Client: My target is the (+)RNA virus helicase C-terminal domain of the movement and silencing protein TGBp1 from Indian citrus ringspot virus.

Target sequence: PTTHRFGHSTAEFLTSLGIETYAHKPDRLTIANIFKTEPHGQVIACDLDTQQLAARHSLDYLRPCQSIGKTFKDTTILISHELNRDTLTKEIYIALTRHTNSVTILTPDAPSTSS

Starting minibinder: SSSVSKEGLRKFRLDIGMLWLKKKIKNAGLSEETKKEMKKYLKEMSKELVEEILKEVGDPELAEFIREYLKEID

Co-folded model of the target and the binder:
């Protein structure tokens, strides 16, 4: 499928996870550790654990279903697990495809992007 | 820009860390091999966060492992 919202980096990532995806513009996709990198842009919590904990601590977030039909410049998605072909859900797909400029994936199972 | 409060993010991270640690031990146990793997991820957490996790953890084996880790990085 072709899109005008997100770009090549996200398309290549989704293709690597088994969803053949094409895009025609640049963007940036970053996977970072949830303990080292602060969320920015629109936060989307993509699994039950991150949603429940975000709600418990009054973090401002959307569920993926609440983001349907919406477009943001920059997003941060929160997951509580490793992201691979076996853990990619419809909810995570929706959340990964809301941005025009950048998406940042925060997980406890990612190596640090160091600083 | 993020609308996440500093205190809210801190508490969120504490609970995520606790959940993550419990899942890893439940699935793999606390063998020396598993401890080595877990230390790679504990390095992503601040010392202060790990200390807070120690205060909240109830499992005596996990608490002992965390204390050992804290001594190693001290």
């Amino acid at each position: 499928p072709t899109t005008h919202r997100f770009g090549h980096s996200t398309a290549e990532f989704l293709t690597s996870l088994g969803i053949e995806t094409y895009a025609h513009k640049p963007d940036r996709l970053t996977i970072a550790n949830i303990f080292k990198t602060e969320p920015h842009g629109q936060v989307i919590a993509c699994d039950l654990d991150t949603q429940q904990l975000a709600a418990r601590h009054s973090l401002d977030y959307l569920r993926p279903c609440q983001s349907i039909g919406k477009t943001f410049k920059d997003t941060t998605i929160l997951i509580s697990h490793e992201l691979n072909r076996d853990t990619l859900t419809k909810e995570i797909y929706i959340a990964l495809t809301r941005h025009t400029n950048s998406v940042t994936i925060l997980t406890p199972d990612a190596p640090s992007t160091s600083s | 820009s993020s609308s996440v409060s500093k205190e809210g993010l801190r508490k969120f991270r504490l609970d995520i860390g606790m959940l993550w640690l419990k899942k890893k031990i439940k699935n793999a146990g606390l063998s020396e091999e598993t401890k080595k793997e877990m230390k790679k991820y504990l390095k992503e957490m601040s010392k202060e966060l790990v200390e807070e996790i120690l205060k909240e953890v109830g499992d005596p084996e996990l608490a002992e492992f965390i204390r050992e880790y804290l001594k190693e990085i001290d």

Consultant: Every structure and binding effect discussed here is predicted rather than measured.

Client: Binder G8, in helix 1, grazes target H57 and L59. Is the first trial, G8Y, likely to hurt binding?

Consultant: Yes, it is predicted to hurt. Tyrosine rests against target H57 and S58, while binder F12 loses target T50, so the bulky ring may shift the helix.

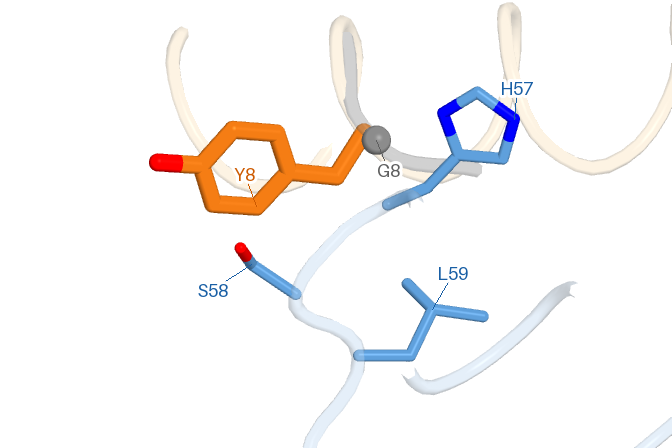
G8Y beside target H57, S58 and L59, with the old side chain gray, the new one orange and target residues blue. Each close-up shows one of several predicted models, with close polar atoms joined by dashes; the text counts only contacts that most of the models share.

Client: Binder R13 hydrogen-bonds to the backbone of target I34 and T37 and leans on F35. Would ordering R13M give me a better binder?

Consultant: No, a far worse one is predicted, with no reliable pose. Methionine cannot donate those hydrogen bonds, which probably anchor helix 1.

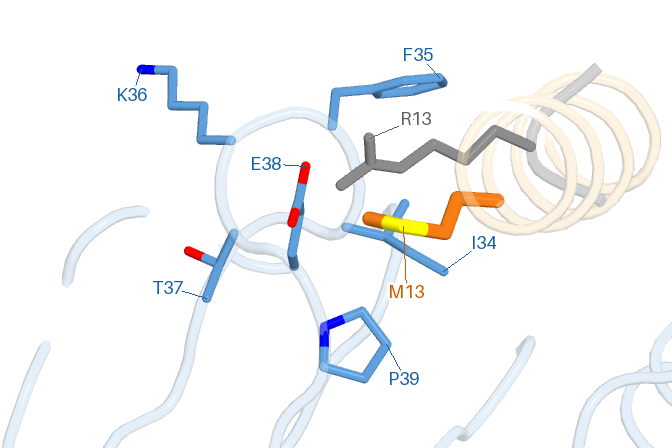
R13M beside the target loop from I34 to P39.

Client: Binder Y41, in helix 2, touches target D109. Is R13M/Y41E worse than the starting design?

Consultant: Yes, predicted binding is far worse, again without a credible pose. R13M does that alone, so Y41E cannot be judged.

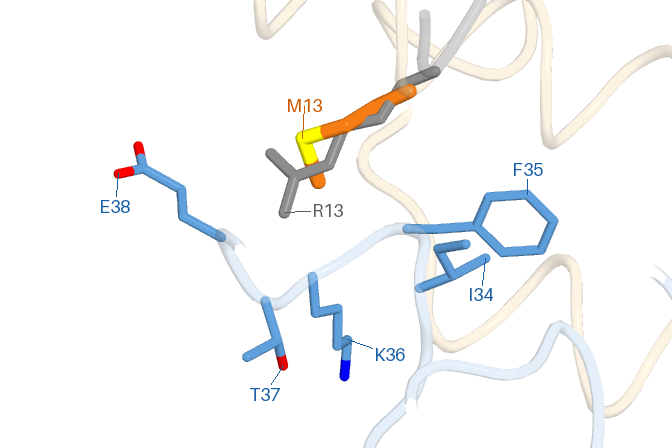
R13M near target I34, F35 and T37.

Client: Binder S3 has no stable target contact, and G17 brushes target F35. How would you classify the effect of S3N/G17A?

Consultant: Predicted binding increases, making this the current lead. N3 stays free, A17 settles against target F35, and binder E44 gains a salt bridge to target K36. The added methyl may fill a gap, though neither mutation is tested alone.

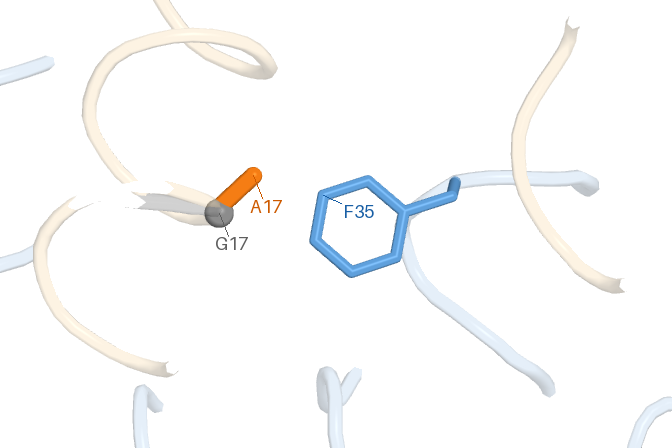
G17A beside target F35.

Client: Binder F12 nestles among target I34, T50, L53, A54, L59 and L78, while binder E44 meets target N33, K36 and S112. Is binding worse or better with F12V/E44M?

Consultant: Far worse in the model, with no dependable pose. Valine probably underfills the hydrophobic pocket, and methionine cannot keep the salt bridge.

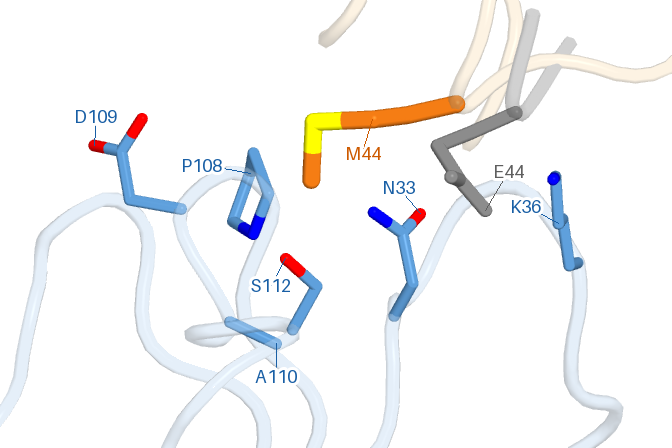
E44M near target N33, K36 and S112.

Client: What is the impact of G8D/L19K/E44W/M45V? Besides revisiting G8 and E44, it replaces L19, against target D49, and M45, against target F35.

Consultant: Computed binding strength falls sharply. Without a trustworthy pose, contacts cannot show which mutation is responsible.

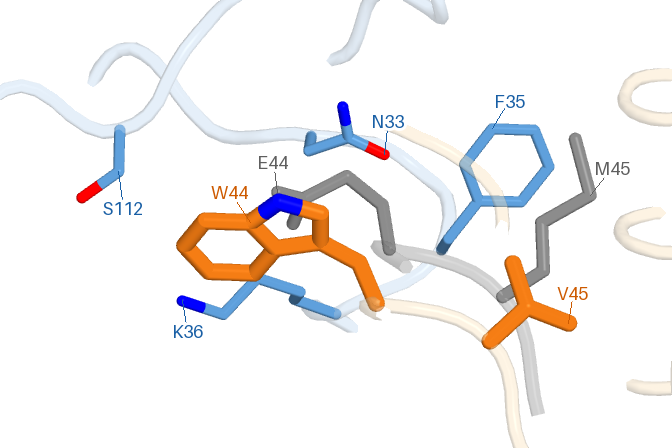
E44W/M45V near target N33, F35 and K36.

Client: Binder I25, in helix 1, makes no lasting target contact. Is I25K likely to hurt?

Consultant: No, it is predicted to help, and it joins the current lead. Lysine makes no lasting contact either, so the interface does not explain the gain.

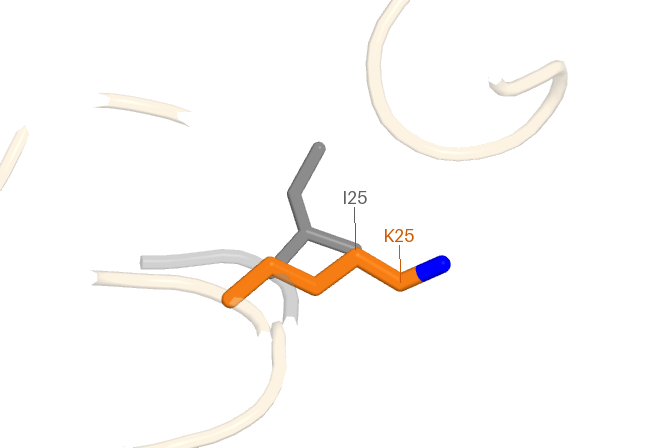
I25K, with no target residue close enough to draw.

Client: Binder V4 and G8 skim target L59, Y41 touches target D109 through P111, and E44 meets target N33, K36, P111 and S112. Would V4I/G8N/Y41V/E44A give me a better binder?

Consultant: Yes, a better one is predicted, and it becomes the current lead. On the target, P39 now meets I4, F35 meets V41, K36 meets A44, and the H57 backbone hydrogen-bonds to N8. Together these may outweigh the losses, including binder K24's salt bridge to target D109.

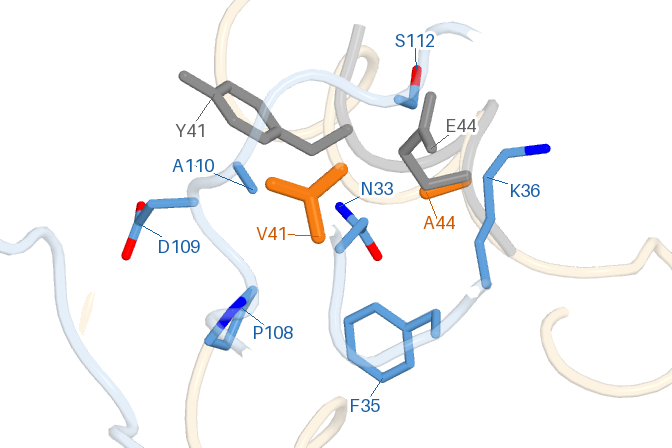
Y41V/E44A near target F35, K36, D109 and S112.

Client: Binder K6 pairs with target E38, K11 touches target H57, F12 fills the pocket, and L49 grazes target F35. Is K6L/K11L/F12E/L49F worse than the current lead?

Consultant: Yes, it is predicted to bind far worse, with no convincing pose. Burying glutamate in a hydrophobic pocket is a likely cause, though the other mutations may contribute.

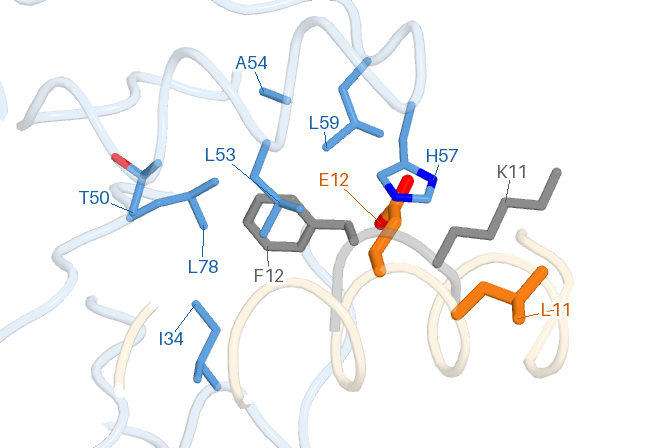
K11L/F12E near target I34, L53, H57 and L59.

Client: Binder K23 forms a salt bridge with target D49, while N27 has no steady partner. How would you classify K23R/N27E?

Consultant: Predicted binding is essentially unchanged, so the current lead stays. Arginine keeps the bridge and adds hydrogen bonds to target S80, while E27 remains free. The new bonds may merely replace bonds to water.

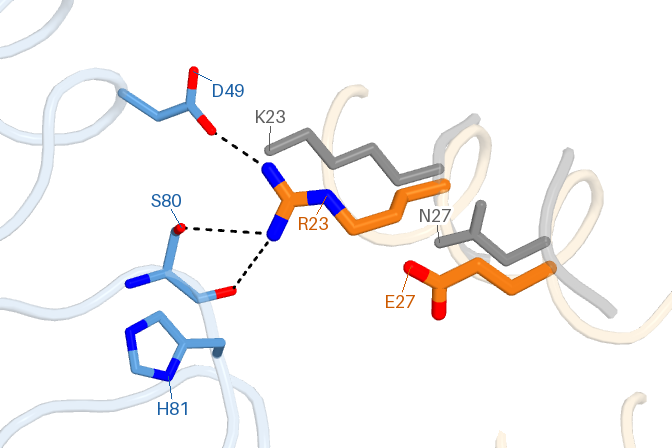
K23R/N27E near target D49, S80 and H81.

Client: Binder I16 lies against target F35 and L53, A44 touches target K36, and E52 has no stable contact. Is binding worse or better with I16L/K23R/A44S/E52D?

Consultant: Neither, by prediction. L16 adds target I34 and S44 hydrogen-bonds to target N33, but binder F12 loses target L78 and binder W20 loses its bond to target D109. Gains and losses may cancel.

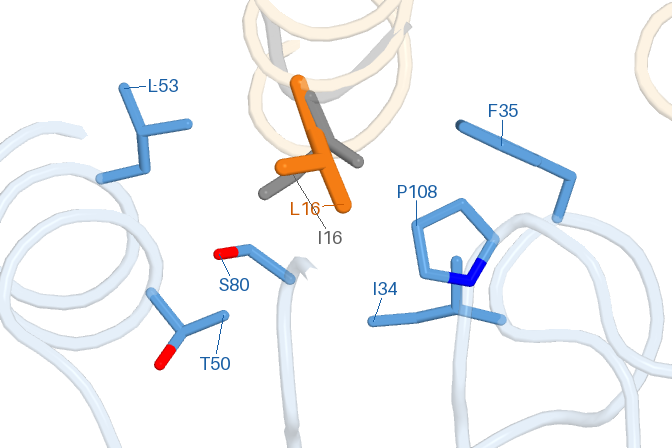
I16L near target I34, F35 and L53.

Client: Binder I4 touches target P39, and W20 rests on target P108 while bonding to D109. What does I4W/R13I/W20R/K23R do to binding strength?

Consultant: It decreases in the model. W4 spreads across target P39, V43, L59 and D60, and R20 forms a salt bridge with target D109. However, I13 touches target I34 and F35 without arginine's hydrogen bonds, which plausibly costs more.

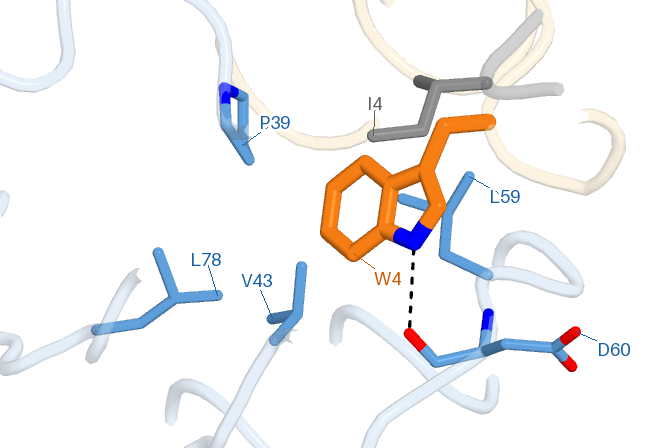
I4W near target P39, V43, L59 and D60.

Client: Binder S1 has no steady partner, while K6, W20 and K23 engage target E38, D109 and D49, respectively. Is S1M/K6H/W20K/K23Y likely to hurt?

Consultant: Yes, a large loss is predicted, and no clear pose emerges. Giving up salt bridges along with tryptophan's broad ring may be the reason.

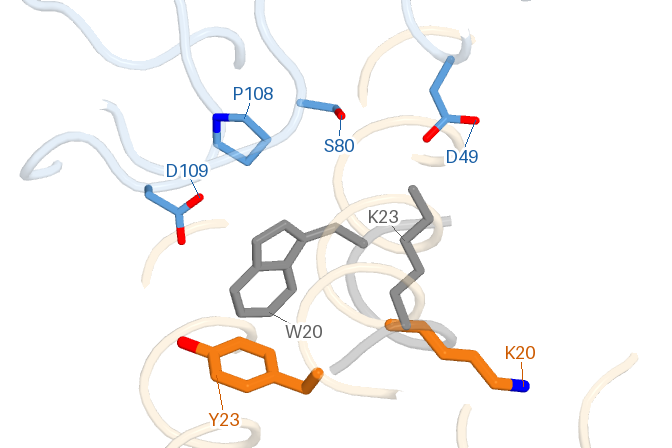
W20K/K23Y laid onto the earlier design's pose, near target D49, P108 and D109.

Client: Binder K6, N8, A17 and A44 contact target E38, H57, F35 and K36, respectively. Would ordering K6N/N8Q/A17Y/A44W give me a better binder?

Consultant: No, a much worse one is expected. N6 loses the salt bridge, and Q8 bonds to the backbone of target S58 instead. Y17 and W44 both press on target F35, possibly crowding that loop.

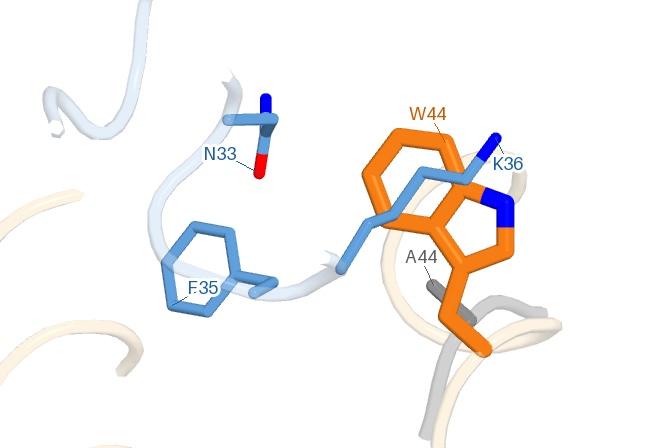
A44W near target N33, F35 and K36, with the old binder laid onto the new pose.

Client: With binder K23 bridging to target D49 and E52 free in helix 3, is K23R/E52D worse than the current lead?

Consultant: No, predicted binding is about the same. R23 keeps the bridge and D52 stays free, so preserving the charges seems sufficient.

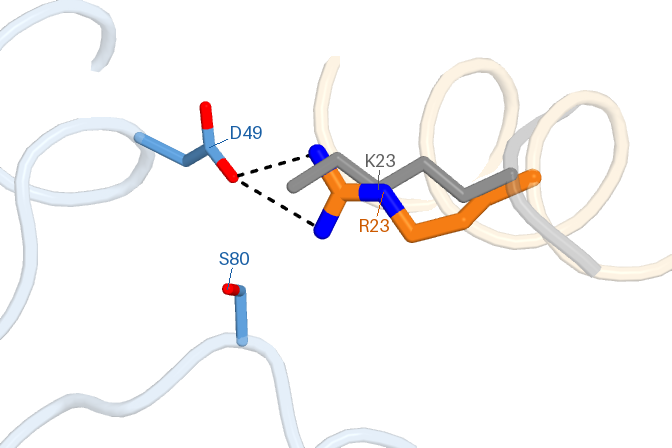
K23R beside target D49 and S80.

Client: Binder A17 and V41 touch target F35, A44 touches target K36, and M18 has no stable contact. How would you classify A17G/M18I/V41A/A44E?

Consultant: Roughly unchanged in the prediction. G17 and A41 largely release target F35, but binder L49 now meets it, and E44 regains its bonds to target K36 and S112, perhaps compensating.

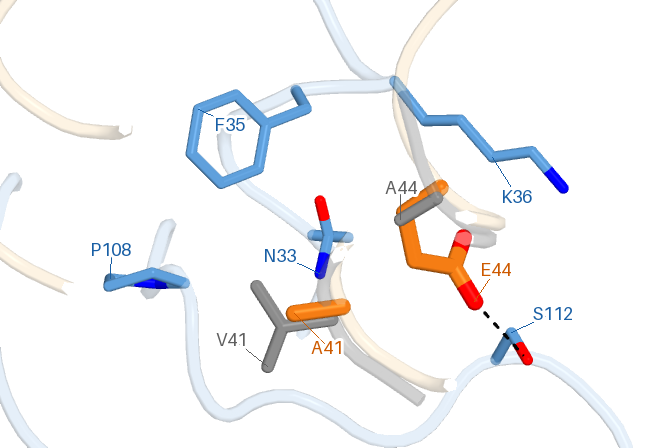
V41A/A44E near target F35, K36 and S112.

Client: Binder I4 touches target P39, F12 fills the pocket, R13 holds the target backbone, and K40 brushes target S112. Is binding worse or better with I4K/F12Y/R13F/K40E?

Consultant: Far worse by prediction, with no reliable pose. Losing arginine's hydrogen bonds could suffice, so whether the pocket tolerates tyrosine's hydroxyl remains open.

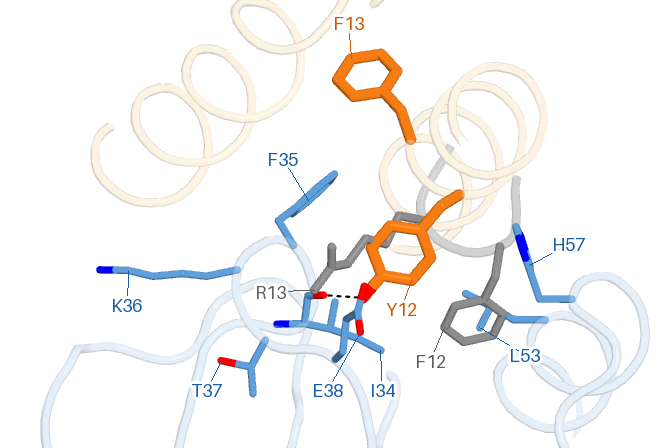
F12Y/R13F near target I34, F35, T37 and L53.

Client: Binder I53, in helix 3, has no lasting target contact. What is the impact of I53V?

Consultant: Computed binding strength is essentially unaffected. Valine also stays off the target, so the missing carbon probably matters little.

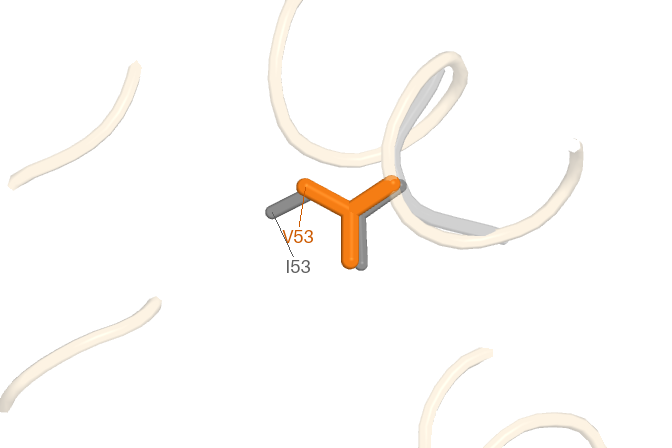
I53V, with no target residue close enough to draw.

Client: Binder D15 touches target L53, pairs with R56 and hydrogen-bonds to H57. Is S1H/F12L/D15W/W20Y, which also changes the pocket residue and the ring on target P108, likely to hurt?

Consultant: Yes, predicted binding drops greatly, leaving no credible pose. Losing the aspartate's charge while shrinking F12 and W20 probably removes too much support.

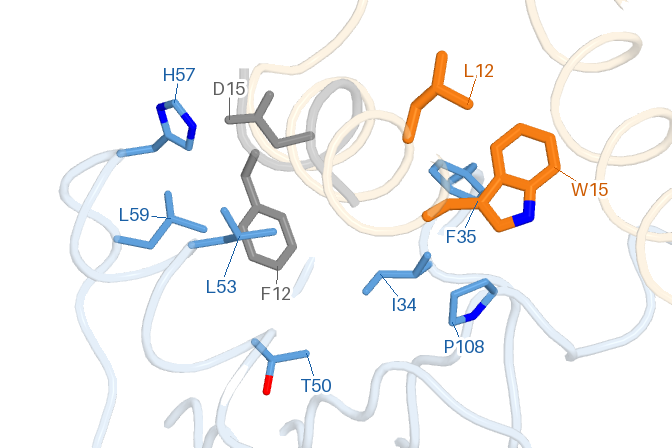
F12L/D15W laid onto the earlier design's pose, near target I34, L53, H57 and L59.

Client: Which design is best overall?

Consultant: The current lead, carrying S3N/V4I/G8N/G17A/I25K/Y41V/E44A. It is predicted to bind far better than the start, with a confidently modelled interface.

Final sequence: SSNISKENLRKFRLDIAMLWLKKKKKNAGLSEETKKEMKKVLKAMSKELVEEILKEVGDPELAEFIREYLKEID

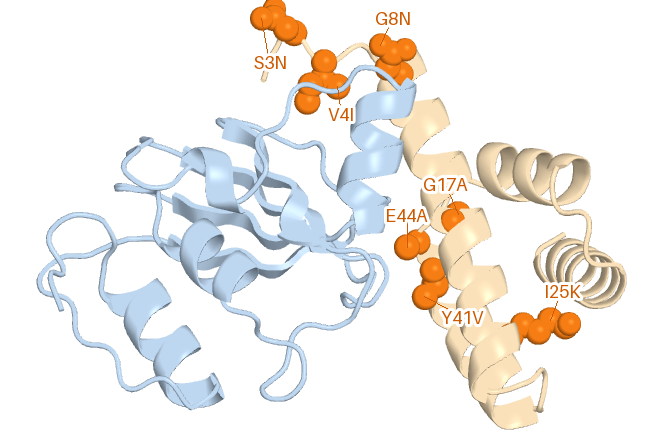
The final complex, with the target pale blue, the binder pale orange and side chains that differ from the start as orange spheres.

Client: What does this target want from a binder?

Consultant: The predictions favor an interface carried by binder helix 1, with phenylalanine at 12 in the hydrophobic pocket and arginine at 13 bonding to the backbone of target I34 and T37. The evidence for R13 is more direct, since F12 only changes alongside other residues.

Around that core, favored designs keep complementary charges: K6 for target E38, D15 for target R56, and lysine or arginine at 23 for target D49. They retain W20 against target P108 and D109, and surround target F35 with nonpolar side chains such as isoleucine or leucine at 16, A17, V41 and M45. The best also has I4 on target P39, N8 bonding to target H57, and K25, whose benefit is unexplained. Position 44 accepts alanine, serine or glutamate.

The predictions disfavor replacing R13 or putting tyrosine at 8. On evidence from combined mutations, they also disfavor shrinking or charging F12 and placing large rings at 17 or 44.